# A nanobody against a bacterial DUF503 domain-containing protein

Target, the DUF503 domain-containing protein: MTAVGLLTVDLQIPGSRSLKSKRKVVKSIVARLRQRFNVAVAEVDYLDKWQRCLIGVSAVSNDARHVDSQLRKALDSIEGMGLAVILDFEIEIL

Starting nanobody (both chains are numbered sequentially): QVQLQESGGGTVQPGGSLKLSCSAAPELTLSEYSVGWFRQAPGQEREFVAGILWPGGTTYYADSVKGRFTISRDNAMNAVYLQMNSVKAEDTAVYYCAASRSGRLRDRIEEIEYWGQGTQVTVSS

Predicted starting complex, target first:
Amino acid sequence: MTAVGLLTVDLQIPGSRSLKSKRKVVKSIVARLRQRFNVAVAEVDYLDKWQRCLIGVSAVSNDARHVDSQLRKALDSIEGMGLAVILDFEIEIL
Amino acid sequence: QVQLQESGGGTVQPGGSLKLSCSAAPELTLSEYSVGWFRQAPGQEREFVAGILWPGGTTYYADSVKGRFTISRDNAMNAVYLQMNSVKAEDTAVYYCAASRSGRLRDRIEEIEYWGQGTQVTVSS
């Protein structure tokens, strides 16, 4: 059975003083997630905010528990990067 | 079987202080959950008080308690606490500990996986 999951992560990027500096942080987060995990990832909201972004991460597998585990590991990886503060998140298994 | 247990409730005078504790059973590792406190006065809906987001540990509060209450956790003791300062009559309620694998608890009460049984706090002169 195909399982699909979506993680959305609401992030604050303290100290960013321009859209350019925010985008540099976001690109780093996105690249690291793509490198470590088999996921699709993008910034999906707050695109014009200097210190805020919403990142979407999706995974697919034949096992919903594996999808959930991978998304939680991705979430933990975001925290461990130390580049942003997690304000909130949601994981939905479709 | 009870997986979250509150303690520390009681009667306190307005302006006083009280510390609530919530202990989790060993099979429930609170450091892997968003945790928090809700309260319910008679005839009212259960309302959010304070929470700690997992991962990251961001704390957040209902406007009515911000600046007066402090939430904390001790991962070694597998416990979460609510320090209540400058208490008011409207703080009188049963206080419930909550844990969830979701993000912030405030708008996700139906997604909360574990509830304590509650501890009464009464603020009276």

All complexes described here are models, and all binding outcomes are predicted from them rather than measured.

## 1. P55Y/R108E

The predicted effect of P55Y/R108E is that binding gets much weaker, so the starting design remains the current lead. In that design, P55 in CDR2 rests against target L75, E79 and F89, while R108 in CDR3 forms a salt bridge with target D88. The mutant cannot be placed reliably on the target. Tyrosine may be too bulky, or glutamate may be repelled by D88, but the two effects cannot be separated.

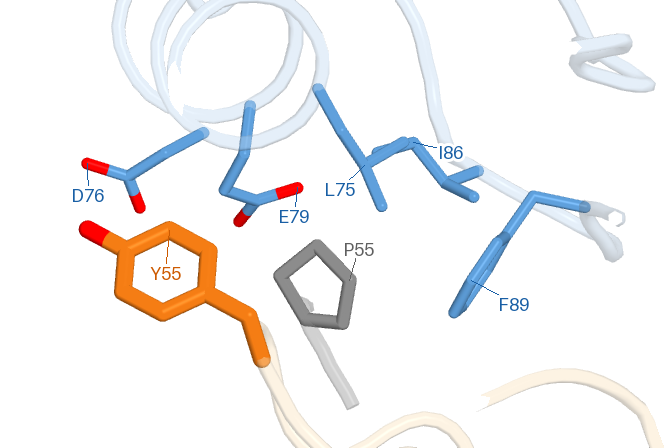
P55Y overlaid on the earlier design's pose, with the old side chain in gray, the new one in orange and target L75, D76, E79, I86 and F89 in blue. The close-ups each come from a single predicted structure, whose polar contacts are dashed; the discussion ignores those that don't recur across predictions.

## 2. P55V/S102N

When the P55V/S102N mutant is set against the current lead, its predicted binding is superior, and both mutations are carried forward. V55 keeps the contacts of proline and adds target I86. In CDR3, S102 only grazes target F89, whereas N102 lies against target E90 and hydrogen-bonds to the backbone of I91. Binder W54 also settles against target R72, L75 and F89, while binder L53 leaves D88 and F89. Better nonpolar packing and the new hydrogen bond may both contribute.

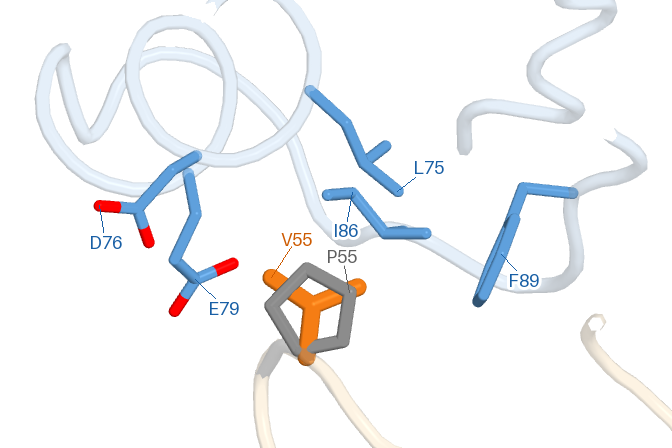
P55V beside target L75, D76, E79, I86 and F89.

## 3. N102L

The binder with N102L is predicted to be a weaker hit than the current lead, and asparagine stays. Leucine is similar in size but has no amide. The hydrogen bond to target I91 and the packing on E90 give way to a faint contact with F89. The backbone hydrogen bond between binder G103 and target F89 also disappears, as does the salt bridge from binder R108 to target D88. Asparagine therefore seems to help hold CDR3 along the target strand.

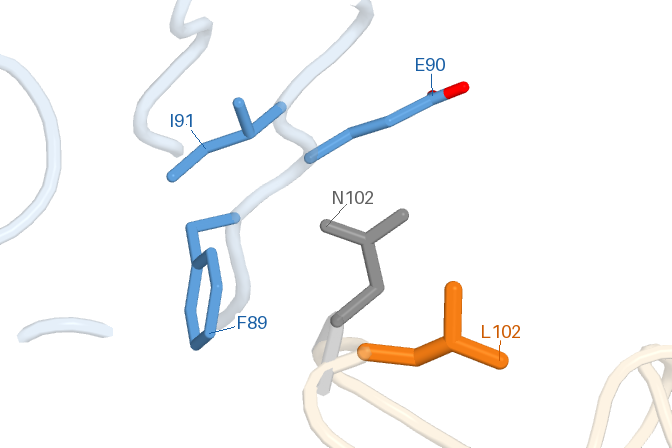
N102L beside target F89, E90 and I91.

## 4. G103M

The G103M mutant is expected to be a far weaker binder than the current lead and is set aside. G103 in CDR3 hydrogen-bonds to target F89, backbone to backbone, whereas with methionine the model finds no convincing arrangement of the complex. Such close approach of the main chains may leave no room for a side chain, or may require a conformation that glycine adopts most easily.

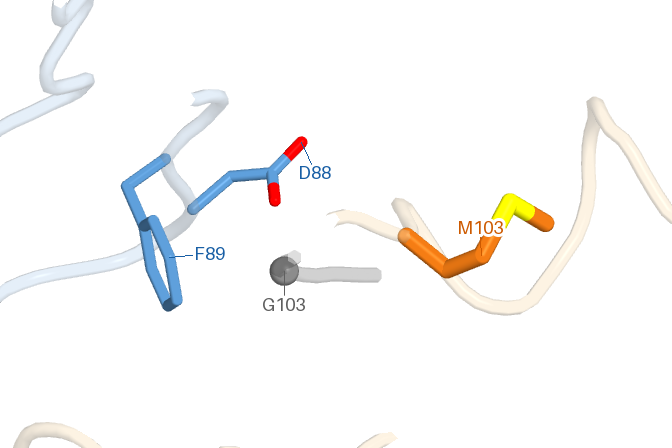
G103M overlaid on the earlier design's pose, beside target D88 and F89.

## 5. Y60K

With Y60K in place, the target is predicted to be engaged better, and this mutant becomes the current lead. Y60, at the end of CDR2, makes no lasting contact. Lysine lies along target D88, forms a salt bridge with it and hydrogen-bonds to the backbone of target L87. A long, flexible cation suits this acidic strand.

The neighboring contacts rearrange. Binder R108 gives up D88, and binder R104 trades its hydrogen bond to L87 for packing and a salt bridge with target E90. Binder L53 returns to target F89. The gain plausibly comes from this better distribution of positive charges.

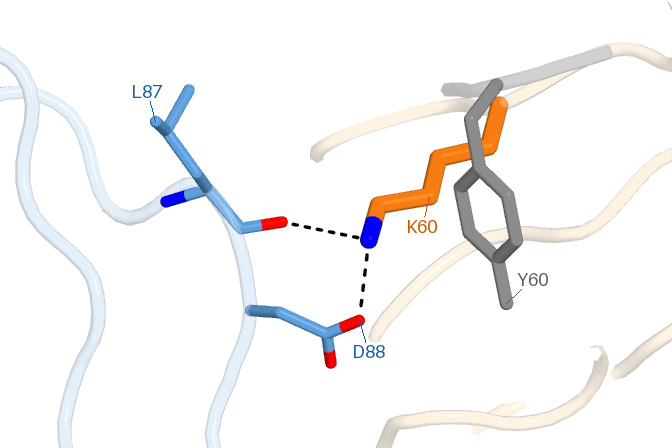
Y60K beside target L87 and D88.

## 6. E111L

According to the model, E111L probably boosts affinity for the target, and it joins the current lead. E111 in CDR3 places a negative charge close to target E90. Leucine removes that charge and packs against the same residue. Relief of repulsion is a likely reason for the improvement, perhaps helped by the new packing.

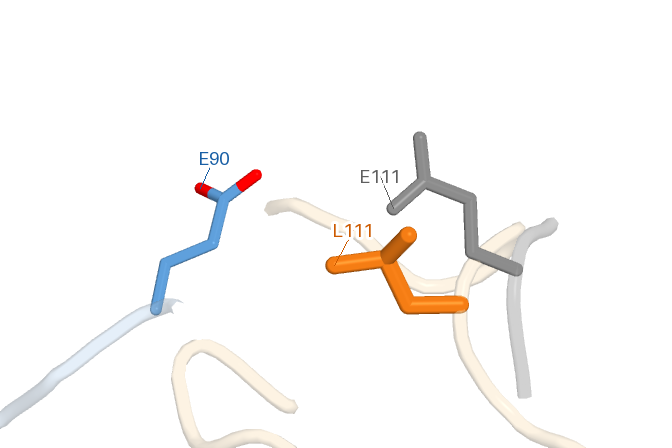
E111L beside target E90.

## 7. T58I/G103T

The predicted effect of T58I/G103T is much weaker binding, and neither mutation is kept. T58 in CDR2 hydrogen-bonds to the backbone of target I86 and touches L87. Isoleucine has no hydroxyl and simply packs against target L87, D88 and F89. T103 exchanges glycine's backbone bond with F89 for packing on F89 and E90 and a hydrogen bond to the I91 backbone.

The whole binder shifts. Although new contacts form, including a salt bridge from binder R108 to target E92, binder W54 loses target L75 and binder V55 loses target E79 and I86. Either mutation could be responsible.

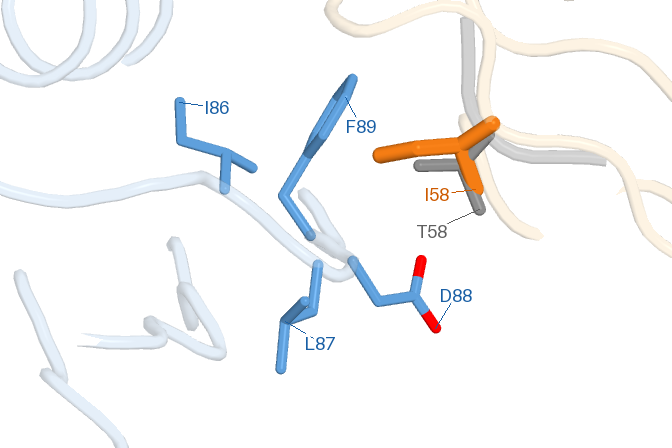
T58I, with the old binder overlaid on the new pose, beside target I86, L87, D88 and F89.

## 8. L53N

Set against the current lead, the L53N mutant shows far inferior predicted binding, so leucine is retained. L53 in CDR2 packs against target F89. Asparagine keeps that contact and adds a hydrogen bond to target D88, while binder E32 gains one with target R72. These contacts do not explain the decline. One possibility is that placing a polar amide against an aromatic ring costs more in lost hydration than the new bonds repay.

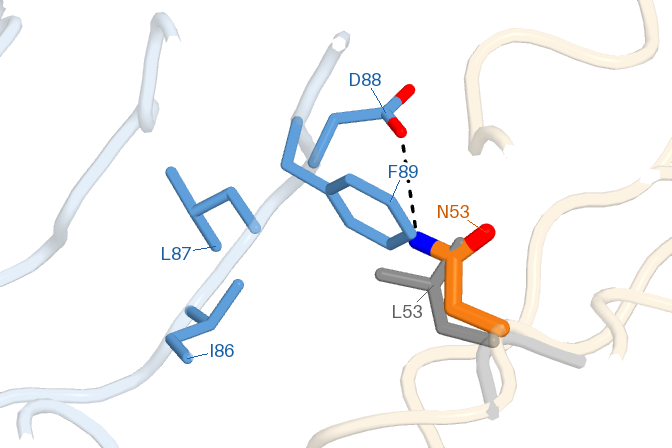
L53N beside target I86, L87, D88 and F89.

## 9. N102R

The binder with N102R is a much weaker predicted hit, leaving the current lead unchanged. Arginine still touches target I91 and bonds to it through the main chain, but it loses asparagine's packing on E90. The backbone hydrogen bonds from binder G103 to target F89 and from binder R104 to target D88 are lost too, and new contacts by binder E32 and R108 do not appear to compensate. Like leucine, arginine seems to disturb the alignment of the loop, even though its charge complements the strand.

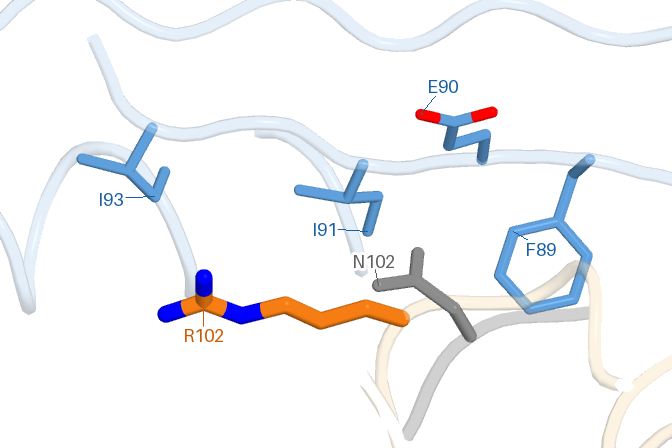
N102R beside target F89, E90, I91 and I93.

## 10. G103A

The G103A mutant is computed to be a far weaker binder than the current lead, and glycine stays. Alanine adds only a methyl group, yet it loses the backbone bond to target F89 and merely brushes F89 and E90. Binder R104 loses its backbone bond to target D88, and in CDR2, L53 and T58 stop packing against target F89 and L87, respectively. Together with the methionine result, this suggests that even a very small side chain disrupts the fit.

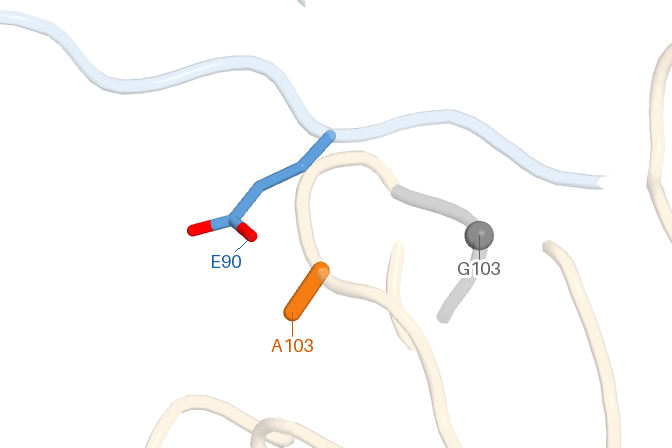
G103A, with the old binder overlaid on the new pose, beside target E90.

## 11. L53R/R101G

With L53R/R101G in place, modeled engagement of the target is far worse, and both mutations are dropped. No dependable pose emerges. L53R puts a charge where leucine meets target F89. R101G removes a CDR3 side chain that forms a salt bridge with target D68 and packs against target R72, despite their like charges. The result fits a preference for a nonpolar residue at position 53, but the loss of R101 could also account for it.

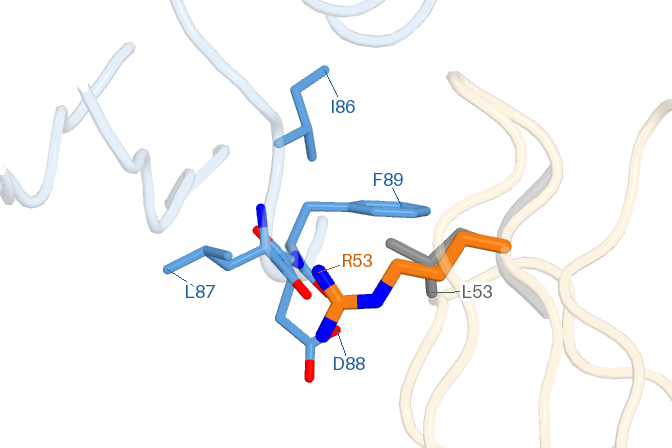
L53R overlaid on the earlier design's pose, beside target I86, L87, D88 and F89.

## 12. V55I/N102S

The model indicates that V55I/N102S probably lowers affinity sharply, so the current lead stands. I55 retains the contacts of valine and also reaches target D76. S102 still touches target E90, but its hydrogen bond goes to the backbone of F89 instead of I91. Serine may be too short to do asparagine's job, or isoleucine may crowd its site. The pair does not distinguish these explanations.

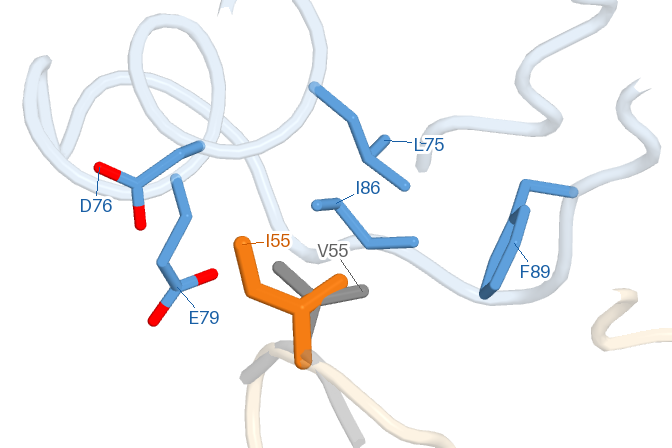
V55I beside target L75, D76, E79, I86 and F89.

## 13. T58S

The expected effect of T58S is that binding gets neither stronger nor weaker, and the current lead keeps threonine. Serine preserves the hydrogen bond to the backbone of target I86. Packing against target L87 is lost, along with the hydrogen bond from binder K60 to that residue, at little apparent cost. Threonine's methyl group seems dispensable when the hydroxyl remains.

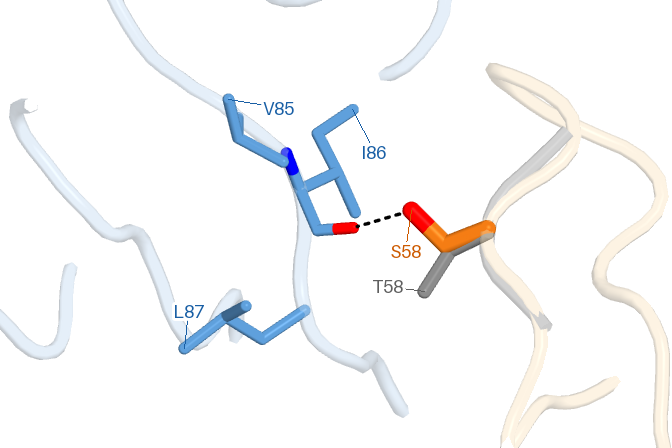
T58S beside target V85, I86 and L87.

## 14. G103S/R108Y

When the G103S/R108Y mutant is compared with the current lead, its predicted binding is far inferior, and it goes no further. The complex has no well-defined pose. Serine replaces the glycine that pairs with target F89, and tyrosine cannot form the salt bridge that R108 now makes with target E90. The earlier single mutations of G103 suggest that serine alone could cause the decline, so the cost of R108Y is unknown.

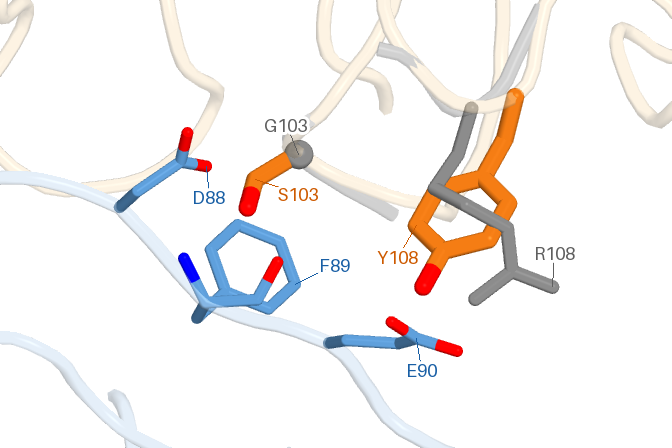
G103S/R108Y overlaid on the earlier design's pose, beside target D88, F89 and E90.

## 15. W54H

The binder with W54H is predicted to be a hit comparable to the current lead, which retains tryptophan. W54 in CDR2 spans target R72, L75 and D76 on the helix and F89 on the strand. The smaller histidine ring touches only F89. The helix contacts of tryptophan may therefore add less than their extent suggests.

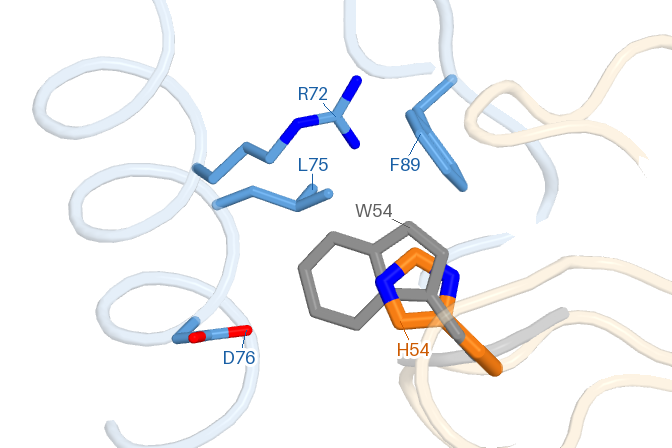
W54H beside target R72, L75, D76 and F89.

## 16. G56F/R108G

The G56F/R108G mutant is expected to be a far weaker binder than the current lead and is not adopted. G56 in CDR2 only skims target E79, while binder R108 pairs with target E90. With both replaced, the model cannot settle on a binding mode. Phenylalanine may clash with the helix or strain the loop, and glycine removes a salt bridge, but neither effect is isolated.

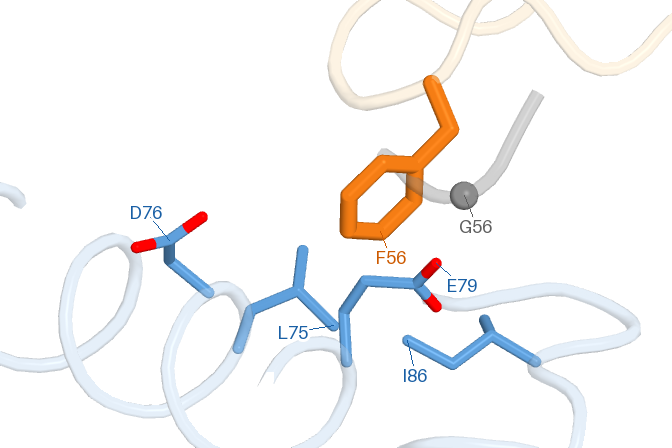
G56F overlaid on the earlier design's pose, beside target L75, D76, E79 and I86.

## The final design and what the target favors

The best design is the lead from mutant 6, carrying P55V/Y60K/S102N/E111L. It has a confidently modeled interface and is predicted to bind far better than the starting nanobody.

Final sequence: QVQLQESGGGTVQPGGSLKLSCSAAPELTLSEYSVGWFRQAPGQEREFVAGILWVGGTTKYADSVKGRFTISRDNAMNAVYLQMNSVKAEDTAVYYCAASRNGRLRDRIELIEYWGQGTQVTVSS

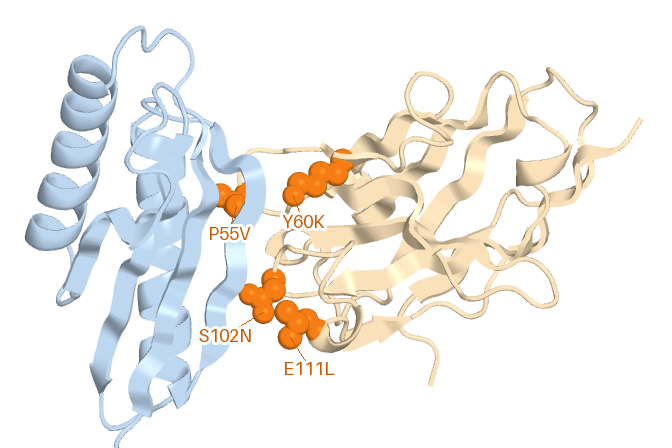
The whole final complex, with the target in pale blue, the binder in pale orange and the side chains that differ from the start as orange spheres.

The predictions favor a binder that follows the target strand from I86 to I91 and hydrogen-bonds to its backbone. In CDR3, this calls for glycine at position 103, opposite target F89, and asparagine at 102, reaching target I91. Every mutant with a side chain at 103 fares much worse, and neither leucine nor arginine substitutes for N102. In CDR2, threonine or serine at 58 supplies a hydroxyl for the backbone of target I86.

The patch formed by target L75, I86 and F89 is best served by moderately sized nonpolar residues, with leucine at binder position 53 and valine at 55. Asparagine at 53 is strongly disfavored, while position 54 accepts either tryptophan or histidine. Larger residues at 55 and 56 appear only in poorly performing double mutants, so the evidence against them is tentative.

The target's acidic residues favor well-placed positive charges: binder K60 against D88, binder R104 and R108 against E90, and binder R101 against D68. Of these, only K60 is supported by a single mutation. At binder position 111, leucine is preferred to a glutamate facing target E90. Overall, the predictions argue against acidic side chains near this strand, and against gaining new contacts at the expense of the backbone pairing with F89.